# Mutating a minibinder against a polymerase beta nucleotidyltransferase domain

The target is a polymerase beta nucleotidyltransferase domain-containing protein from unclassified Candidatus Omnitrophota.

Target sequence: MLKSAIEVKKIARKTAHFLKNNIEIERGYLFGSYAIGTPHKDSDIDLAFFSPTVNKMRLDDKITFLSKMAREVDSAVEIHLFAATCLKEARPTNFYGHIIKTGKRIV

Starting binder: MSTIKRIIRAISSSSSHYSDSARGLFRIVEAIREFLRKNPGLSDETREFLVDALGRALNRLFSLLRRR

The predicted pose of the binder on its target:
Amino acid sequence: MLKSAIEVKKIARKTAHFLKNNIEIERGYLFGSYAIGTPHKDSDIDLAFFSPTVNKMRLDDKITFLSKMAREVDSAVEIHLFAATCLKEARPTNFYGHIIKTGKRIV
Amino acid sequence: MSTIKRIIRAISSSSSHYSDSARGLFRIVEAIREFLRKNPGLSDETREFLVDALGRALNRLFSLLRRR
Repeated sequence: MLKSAIEVKKIARKTAHFLKNNIEIERGYLFGSYAIGTPHKDSDIDLAFFSPTVNKMRLDDKITFLSKMAREVDSAVEIHLFAATCLKEARPTNFYGHIIKTGKRIV
Repeated sequence: MSTIKRIIRAISSSSSHYSDSARGLFRIVEAIREFLRKNPGLSDETREFLVDALGRALNRLFSLLRRR
């Protein structure tokens, strides 16, 4: 269902808190329709996090953590977890650049 | 989710049924995981894109399982 701005912020901060208990977070963004102001009743809450911890994870450890996030994080959230080095790869034409340009900083 | 479906089509012979059910999402997750394992020479950008897609598929999978 469509969520208020207050509820979205609460969910985003709870998600960031969960992640910070498990990994280092360099930046976090709310992006997508809720950040732009065009959400509808079925919109996901799009969150992106950039983590130095993820830089060094083995693939199997990343998958295990992604599974933990999928179980623990609010189902309305679509979570994107990137290595912090991806911030250096941001360009106006790629996904990282889109997140940075249109998103709202939450960490 | 169109991004996940595009990735799966690019990697393997596609079946439209995989993305619409828990069984299909599980197969997508395993396909991406196996592709990453077999292809260590991927660019960092491609690898991170596929890992993100894997996370999104897992999120969708657990969302469907929780609904029941």

Every structure and every effect on binding here is computed, not measured.

## Design 1: G55Q

Problem: Is binding predicted to be tighter or looser after G55Q in the starting binder?

Solution: Much looser. G55, in the binder's third helix, only grazes target L66, and glutamine leaves the complex without a reliable pose. There may be little room for a side chain. The starting binder remains the baseline, the design to beat.

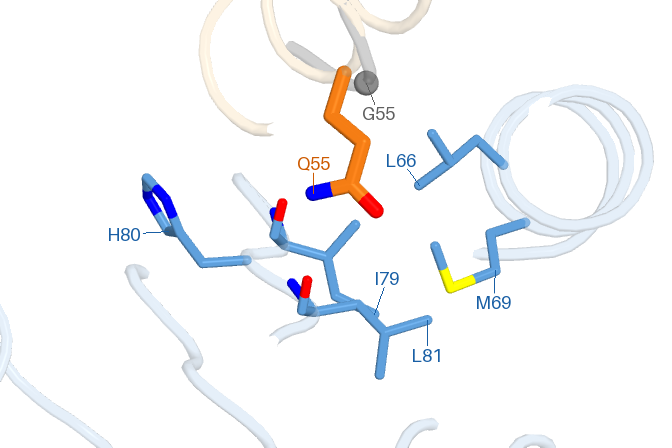
G55Q overlaid on the baseline pose near target L66, M69 and I79, with the old side chain gray, the new orange and target residues blue. Each close-up shows one of several predicted models, with close polar atoms joined by dashes; the text follows the consensus of the predictions, so the two can differ.

## Design 2: N59V

Problem: Does N59V make a worse predicted binder than the baseline?

Solution: Yes, far worse. Binder N59 lightly touches target A70, V77 and E78; with valine, placement becomes uncertain. A branched side chain unable to hydrogen-bond may suit this spot poorly.

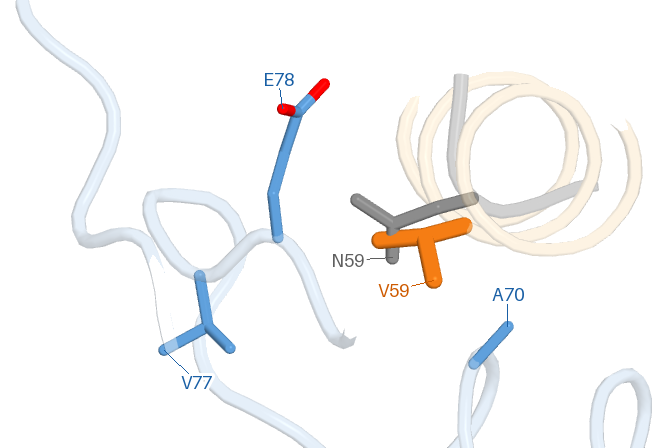
N59V beside target A70, V77 and E78.

## Design 3: R33E, L54S, N59H

Problem: Explain whether R33E, L54S and N59H together gain or lose predicted affinity.

Solution: They lose a great deal. Binder R33 (second helix) and L54 (third) both rest against target I63. Charge reversal and a small polar serine could uncover that hydrophobic patch, but no dependable pose emerges, and N59H may contribute too.

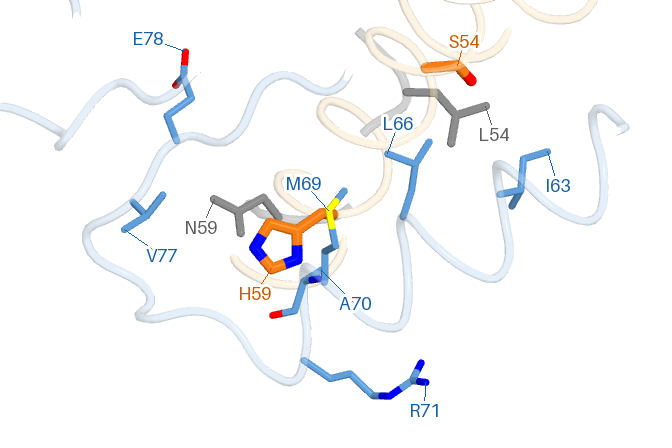
N59H and L54S overlaid on the baseline pose near target I63, A70 and E78.

## Design 4: V51M, N59M, F62L

Problem: V51M, N59M and F62L would impair predicted recognition of the target. True?

Solution: True, severely. Binder V51 skims target L59, K62 and L66, while binder F62 lies against target A70 and R71. Lengthening the valine, losing the ring or replacing the N59 amide could each explain why no pose is trustworthy.

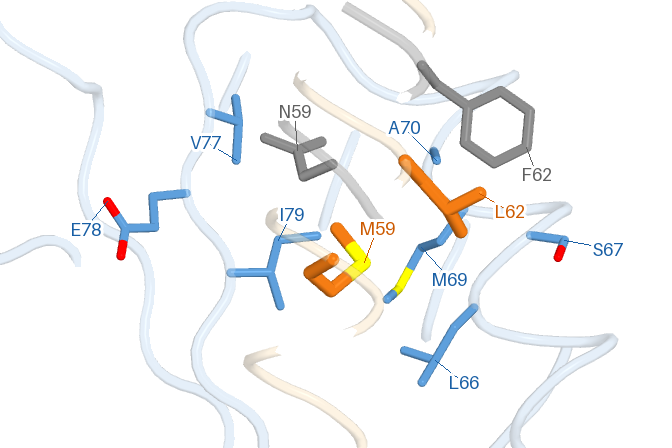
N59M and F62L near target L66, A70 and E78.

## Design 5: R68Q

Problem: Should we expect tighter or looser binding after R68Q?

Solution: Neither, really. The binder's last residue makes no lasting target contact as arginine or glutamine, so its charge seems unimportant. The baseline stands.

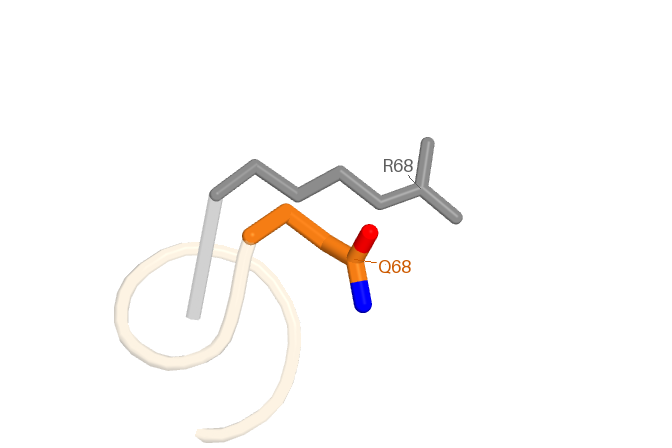
R68Q, with no target residue near enough to draw.

## Design 6: L36Y, E48F, R66I

Problem: Is the binder predicted to be worse with L36Y, E48F and R66I?

Solution: Yes, by a wide margin. In the baseline, binder L36 meets target L59, E48 forms a salt bridge with target K62, and R66 hydrogen-bonds to the backbone of target A70. Phenylalanine and isoleucine cannot make those polar links, and tyrosine adds bulk. With the pose unresolved, no single cause stands out.

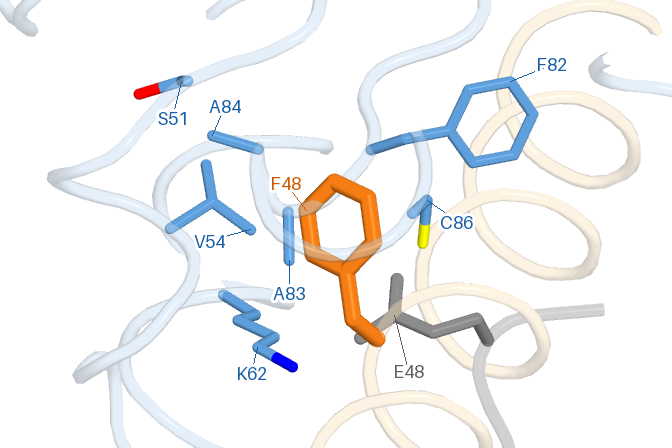
E48F overlaid on the baseline pose near target K62, F82 and C86.

## Design 7: E48W, L58R, S63L

Problem: Does the E48W, L58R and S63L variant gain or lose computed affinity?

Solution: It loses heavily. Binder E48 again gives up its charge, L58 trades hydrophobic packing on target L66 for a charged side chain, and S63, which brushes target S75, turns nonpolar. Any of these might account for the uncertain pose.

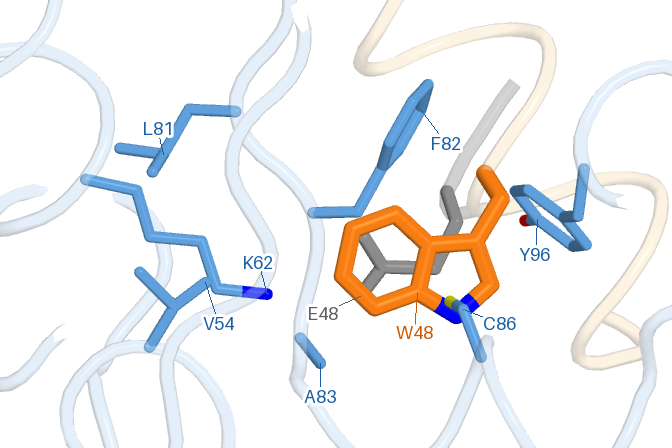
E48W overlaid on the baseline pose near target K62, C86 and Y96.

## Design 8: L36M, R37I, L54F

Problem: L36M, R37I and L54F would impair modelled recognition. True?

Solution: True, and greatly. Binder L36 sits against target L59, R37 just reaches it, and L54 covers target I63. The replacements are all hydrophobic, yet yield no convincing pose, suggesting that shape matters as well.

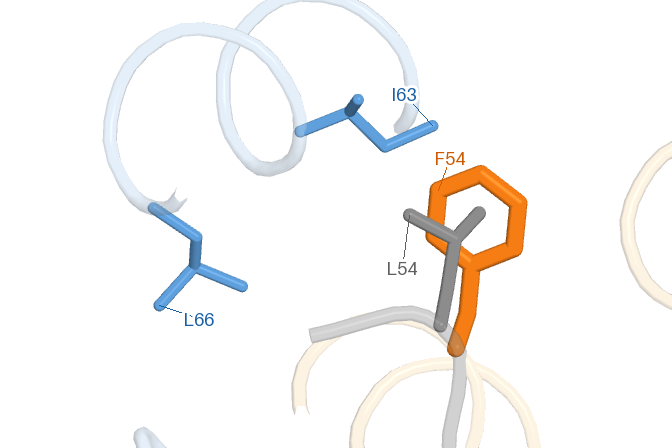
L54F beside target I63 and L66.

## Design 9: G55L, L58F, F62L

Problem: Is modelled binding tighter or looser after G55L, L58F and F62L?

Solution: Looser. Binder positions 55 and 58 both grow beside target L66, while 62 loses its ring next to target A70 and R71. Crowding is plausible, though the pose is too uncertain to confirm it.

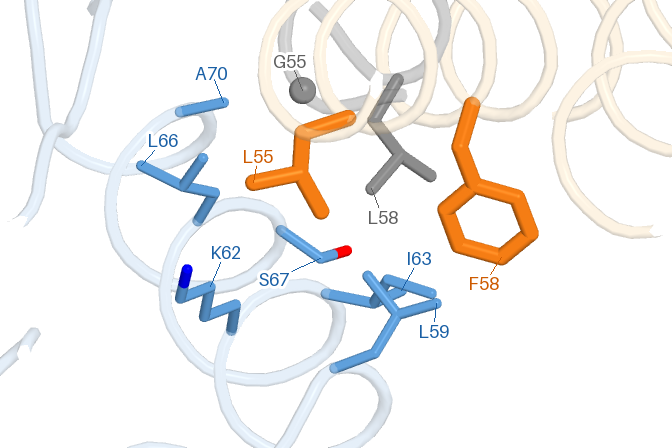
G55L and L58F near target K62, I63 and L66.

## Design 10: S63K

Problem: Is the S63K variant a worse predicted binder than the baseline?

Solution: No, it binds better. Serine hardly reaches target S75, whereas lysine settles against it and forms a salt bridge with target D44. Length and positive charge appear to suit these loop residues. Elsewhere, binder R37 pairs with target D60, and binder R56 loses packing on target E78. S63K joins the baseline.

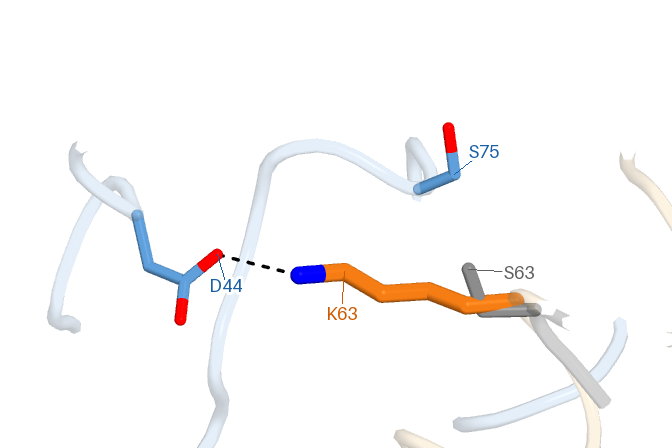
S63K with target D44 and S75.

## Design 11: F62H

Problem: Explain whether F62H gains or loses predicted affinity.

Solution: It loses affinity. Histidine still lies against target A70 and R71, but its smaller, more polar ring probably covers them less well. Binder R37 also loses its salt bridge, and binder K63 its packing on target S75.

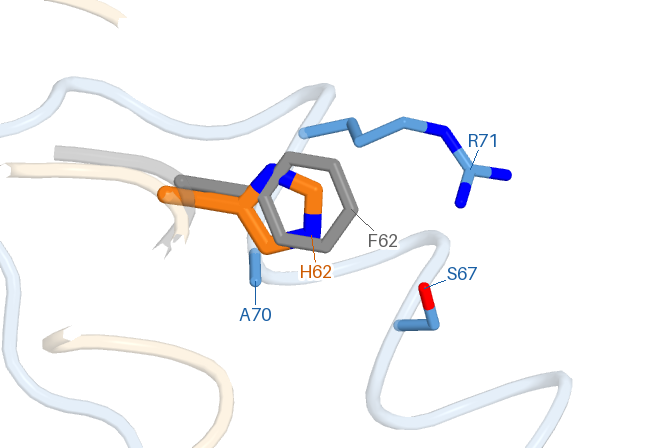
F62H near target S67, A70 and R71.

## Design 12: D52Y

Problem: D52Y is expected to impair recognition. True?

Solution: True, drastically. Binder D52 hydrogen-bonds to target H80 and nestles against H80 and F82. Tyrosine instead contacts target F31, H80 and F95, without that bond, and the binder shifts. Binder E48 leaves target K62 and approaches the like-charged target E89. The bulky ring seems to disrupt more than it adds.

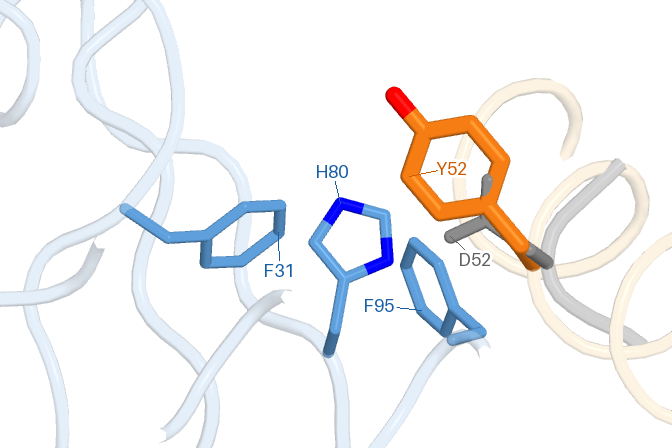
D52Y with target F31, H80 and F95, the old binder overlaid on the new pose.

## Design 13: E48K

Problem: Does the prediction give tighter or looser binding after E48K?

Solution: Far looser. Binder E48 pairs with target K62 and touches target C86. Lysine would put like charges together, a likely reason no reliable pose is found. The earlier aromatic replacements also removed this acid.

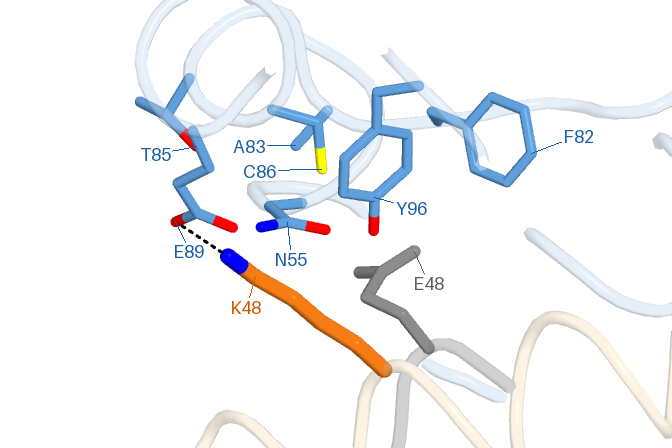
E48K near target F82, C86 and E89.

## Design 14: R33E, F62L, K63F

Problem: Do R33E, F62L and K63F make a worse binder in the prediction?

Solution: Yes, much worse. Binder K63 surrenders the charge that pairs with target D44, F62 loses its ring, and R33 turns acidic beside target I63. Placement is doubtful, and the three effects cannot be separated.

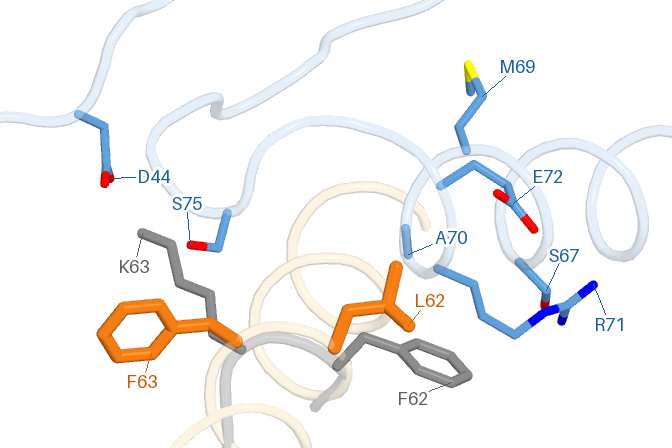
F62L and K63F overlaid on the baseline pose near target D44, A70, R71 and S75.

## Design 15: N59Q

Problem: Explain whether N59Q gains or loses expected affinity.

Solution: It gains affinity. Asparagine only skims target A70 and E78. Glutamine, one carbon longer, packs against target A70 and I79 and hydrogen-bonds to the I79 backbone. Reach combined with an amide may be what valine, histidine and methionine lacked, although those were tried before S63K. Binder R56 regains target E78, while binder R37 loses its salt bridge. N59Q is carried forward.

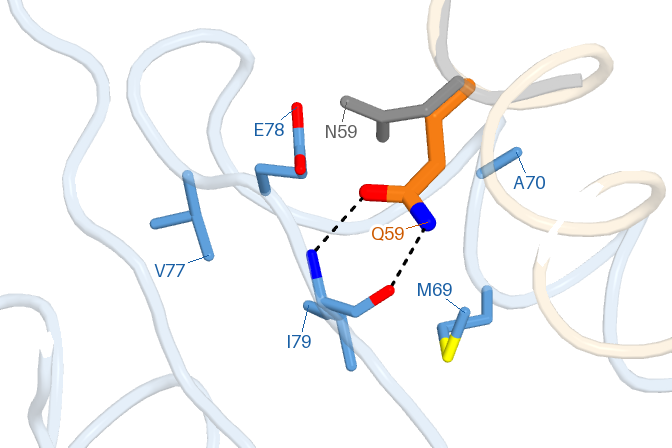
N59Q near target A70, E78 and I79.

## Design 16: D52H, R56E, R66Q

Problem: D52H, R56E and R66Q would impair computed recognition. True?

Solution: True. Binder H52 preserves the hydrogen bond to target H80. Binder E56 also bonds to H80, but brings negative charge beside target E78. Binder R66 bonds to the backbone of target A70, R71 and V73, whereas glutamine keeps only R71. Repulsion and lost bonds are both plausible causes.

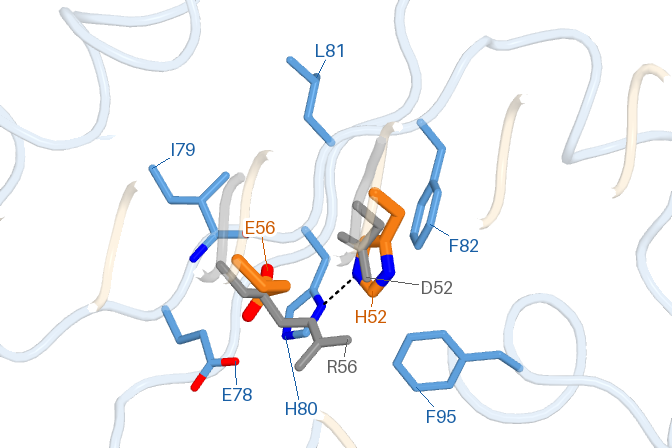
D52H and R56E near target E78, H80 and F82.

## Design 17: T3A, L36I, D44K

Problem: Is predicted binding tighter or looser after T3A, L36I and D44K in the binder?

Solution: Tighter. Position 3 makes no steady target contact either way, and I36 maintains leucine's packing on target L59. Binder D44 had no stable partner, but K44 hydrogen-bonds to target T85 and lies against the acidic target E89. That makes D44K the likeliest contributor, though it is never tested alone. All three mutations enter the baseline.

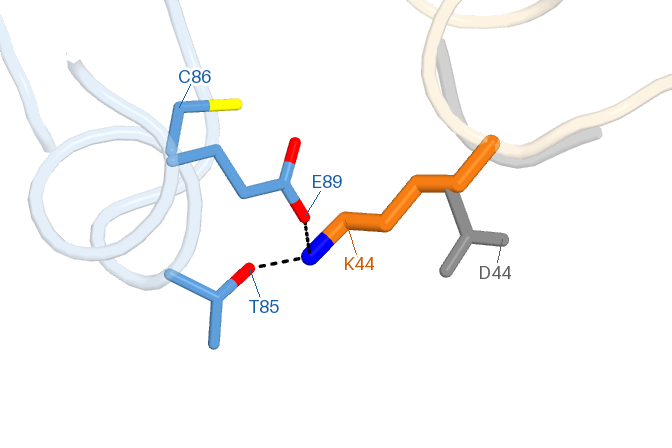
Binder D44K near target T85, C86 and E89.

## Design 18: G55L

Problem: Is the binder expected to be worse than the baseline after G55L?

Solution: Yes, far worse. Glycine barely meets target L66, while leucine presses against target K62, I63 and L66. Other hydrophobic contacts appear, but binder R33 loses target I63, I36 loses target L59, and K44 loses its bond to target T85. As with glutamine, added bulk probably keeps the helix from seating closely.

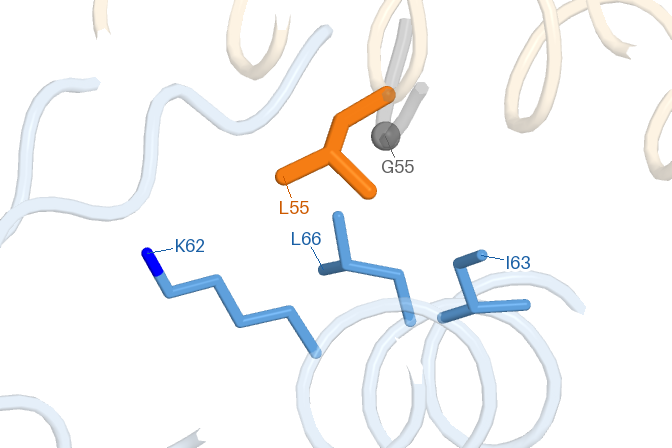
G55L against target K62, I63 and L66.

## What this target wants

The best design carries T3A, L36I, D44K, N59Q and S63K. It has a confidently modelled interface and is predicted to bind far better than the starting binder.

Final binder: MSAIKRIIRAISSSSSHYSDSARGLFRIVEAIREFIRKNPGLSKETREFLVDALGRALQRLFKLLRRR

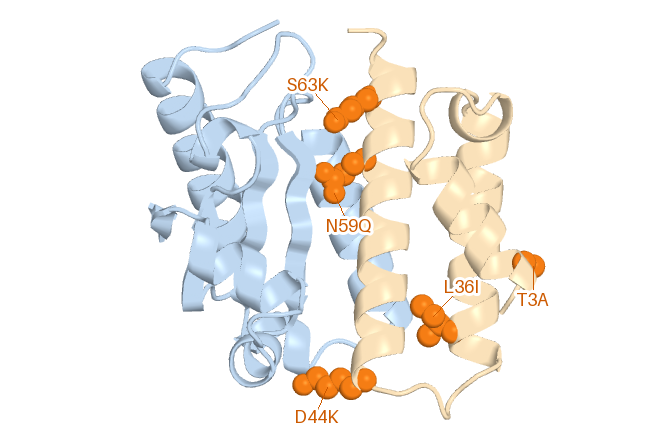
The final complex, with the target pale blue, the binder pale orange and mutated side chains as orange spheres.

The predictions favor a third helix that fits closely against the target's hydrophobic L59, I63, L66 and A70. Binder L54, L58 and F62 cover this surface, helped by R33 and I36 from the second helix. Position 55 does best as glycine and 62 as phenylalanine.

Around that core, they favor polar side chains matched to their partners: binder D52 for target H80, Q59 for the target I79 backbone, K63 for target D44, and R66 for the backbone around target R71. Binder K44 suits target T85 and E89, and E45 pairs with target R91. Glutamate remains preferred at binder position 48, although the final model shows it against target C86 without the earlier salt bridge.

They disfavor bulk at binder position 55, tyrosine at 52, lysine at 48 and valine at 59. An acid at 56 and smaller residues at 66 are also suspect, though tested only alongside other mutations. New contacts appear to help most when the existing fit survives.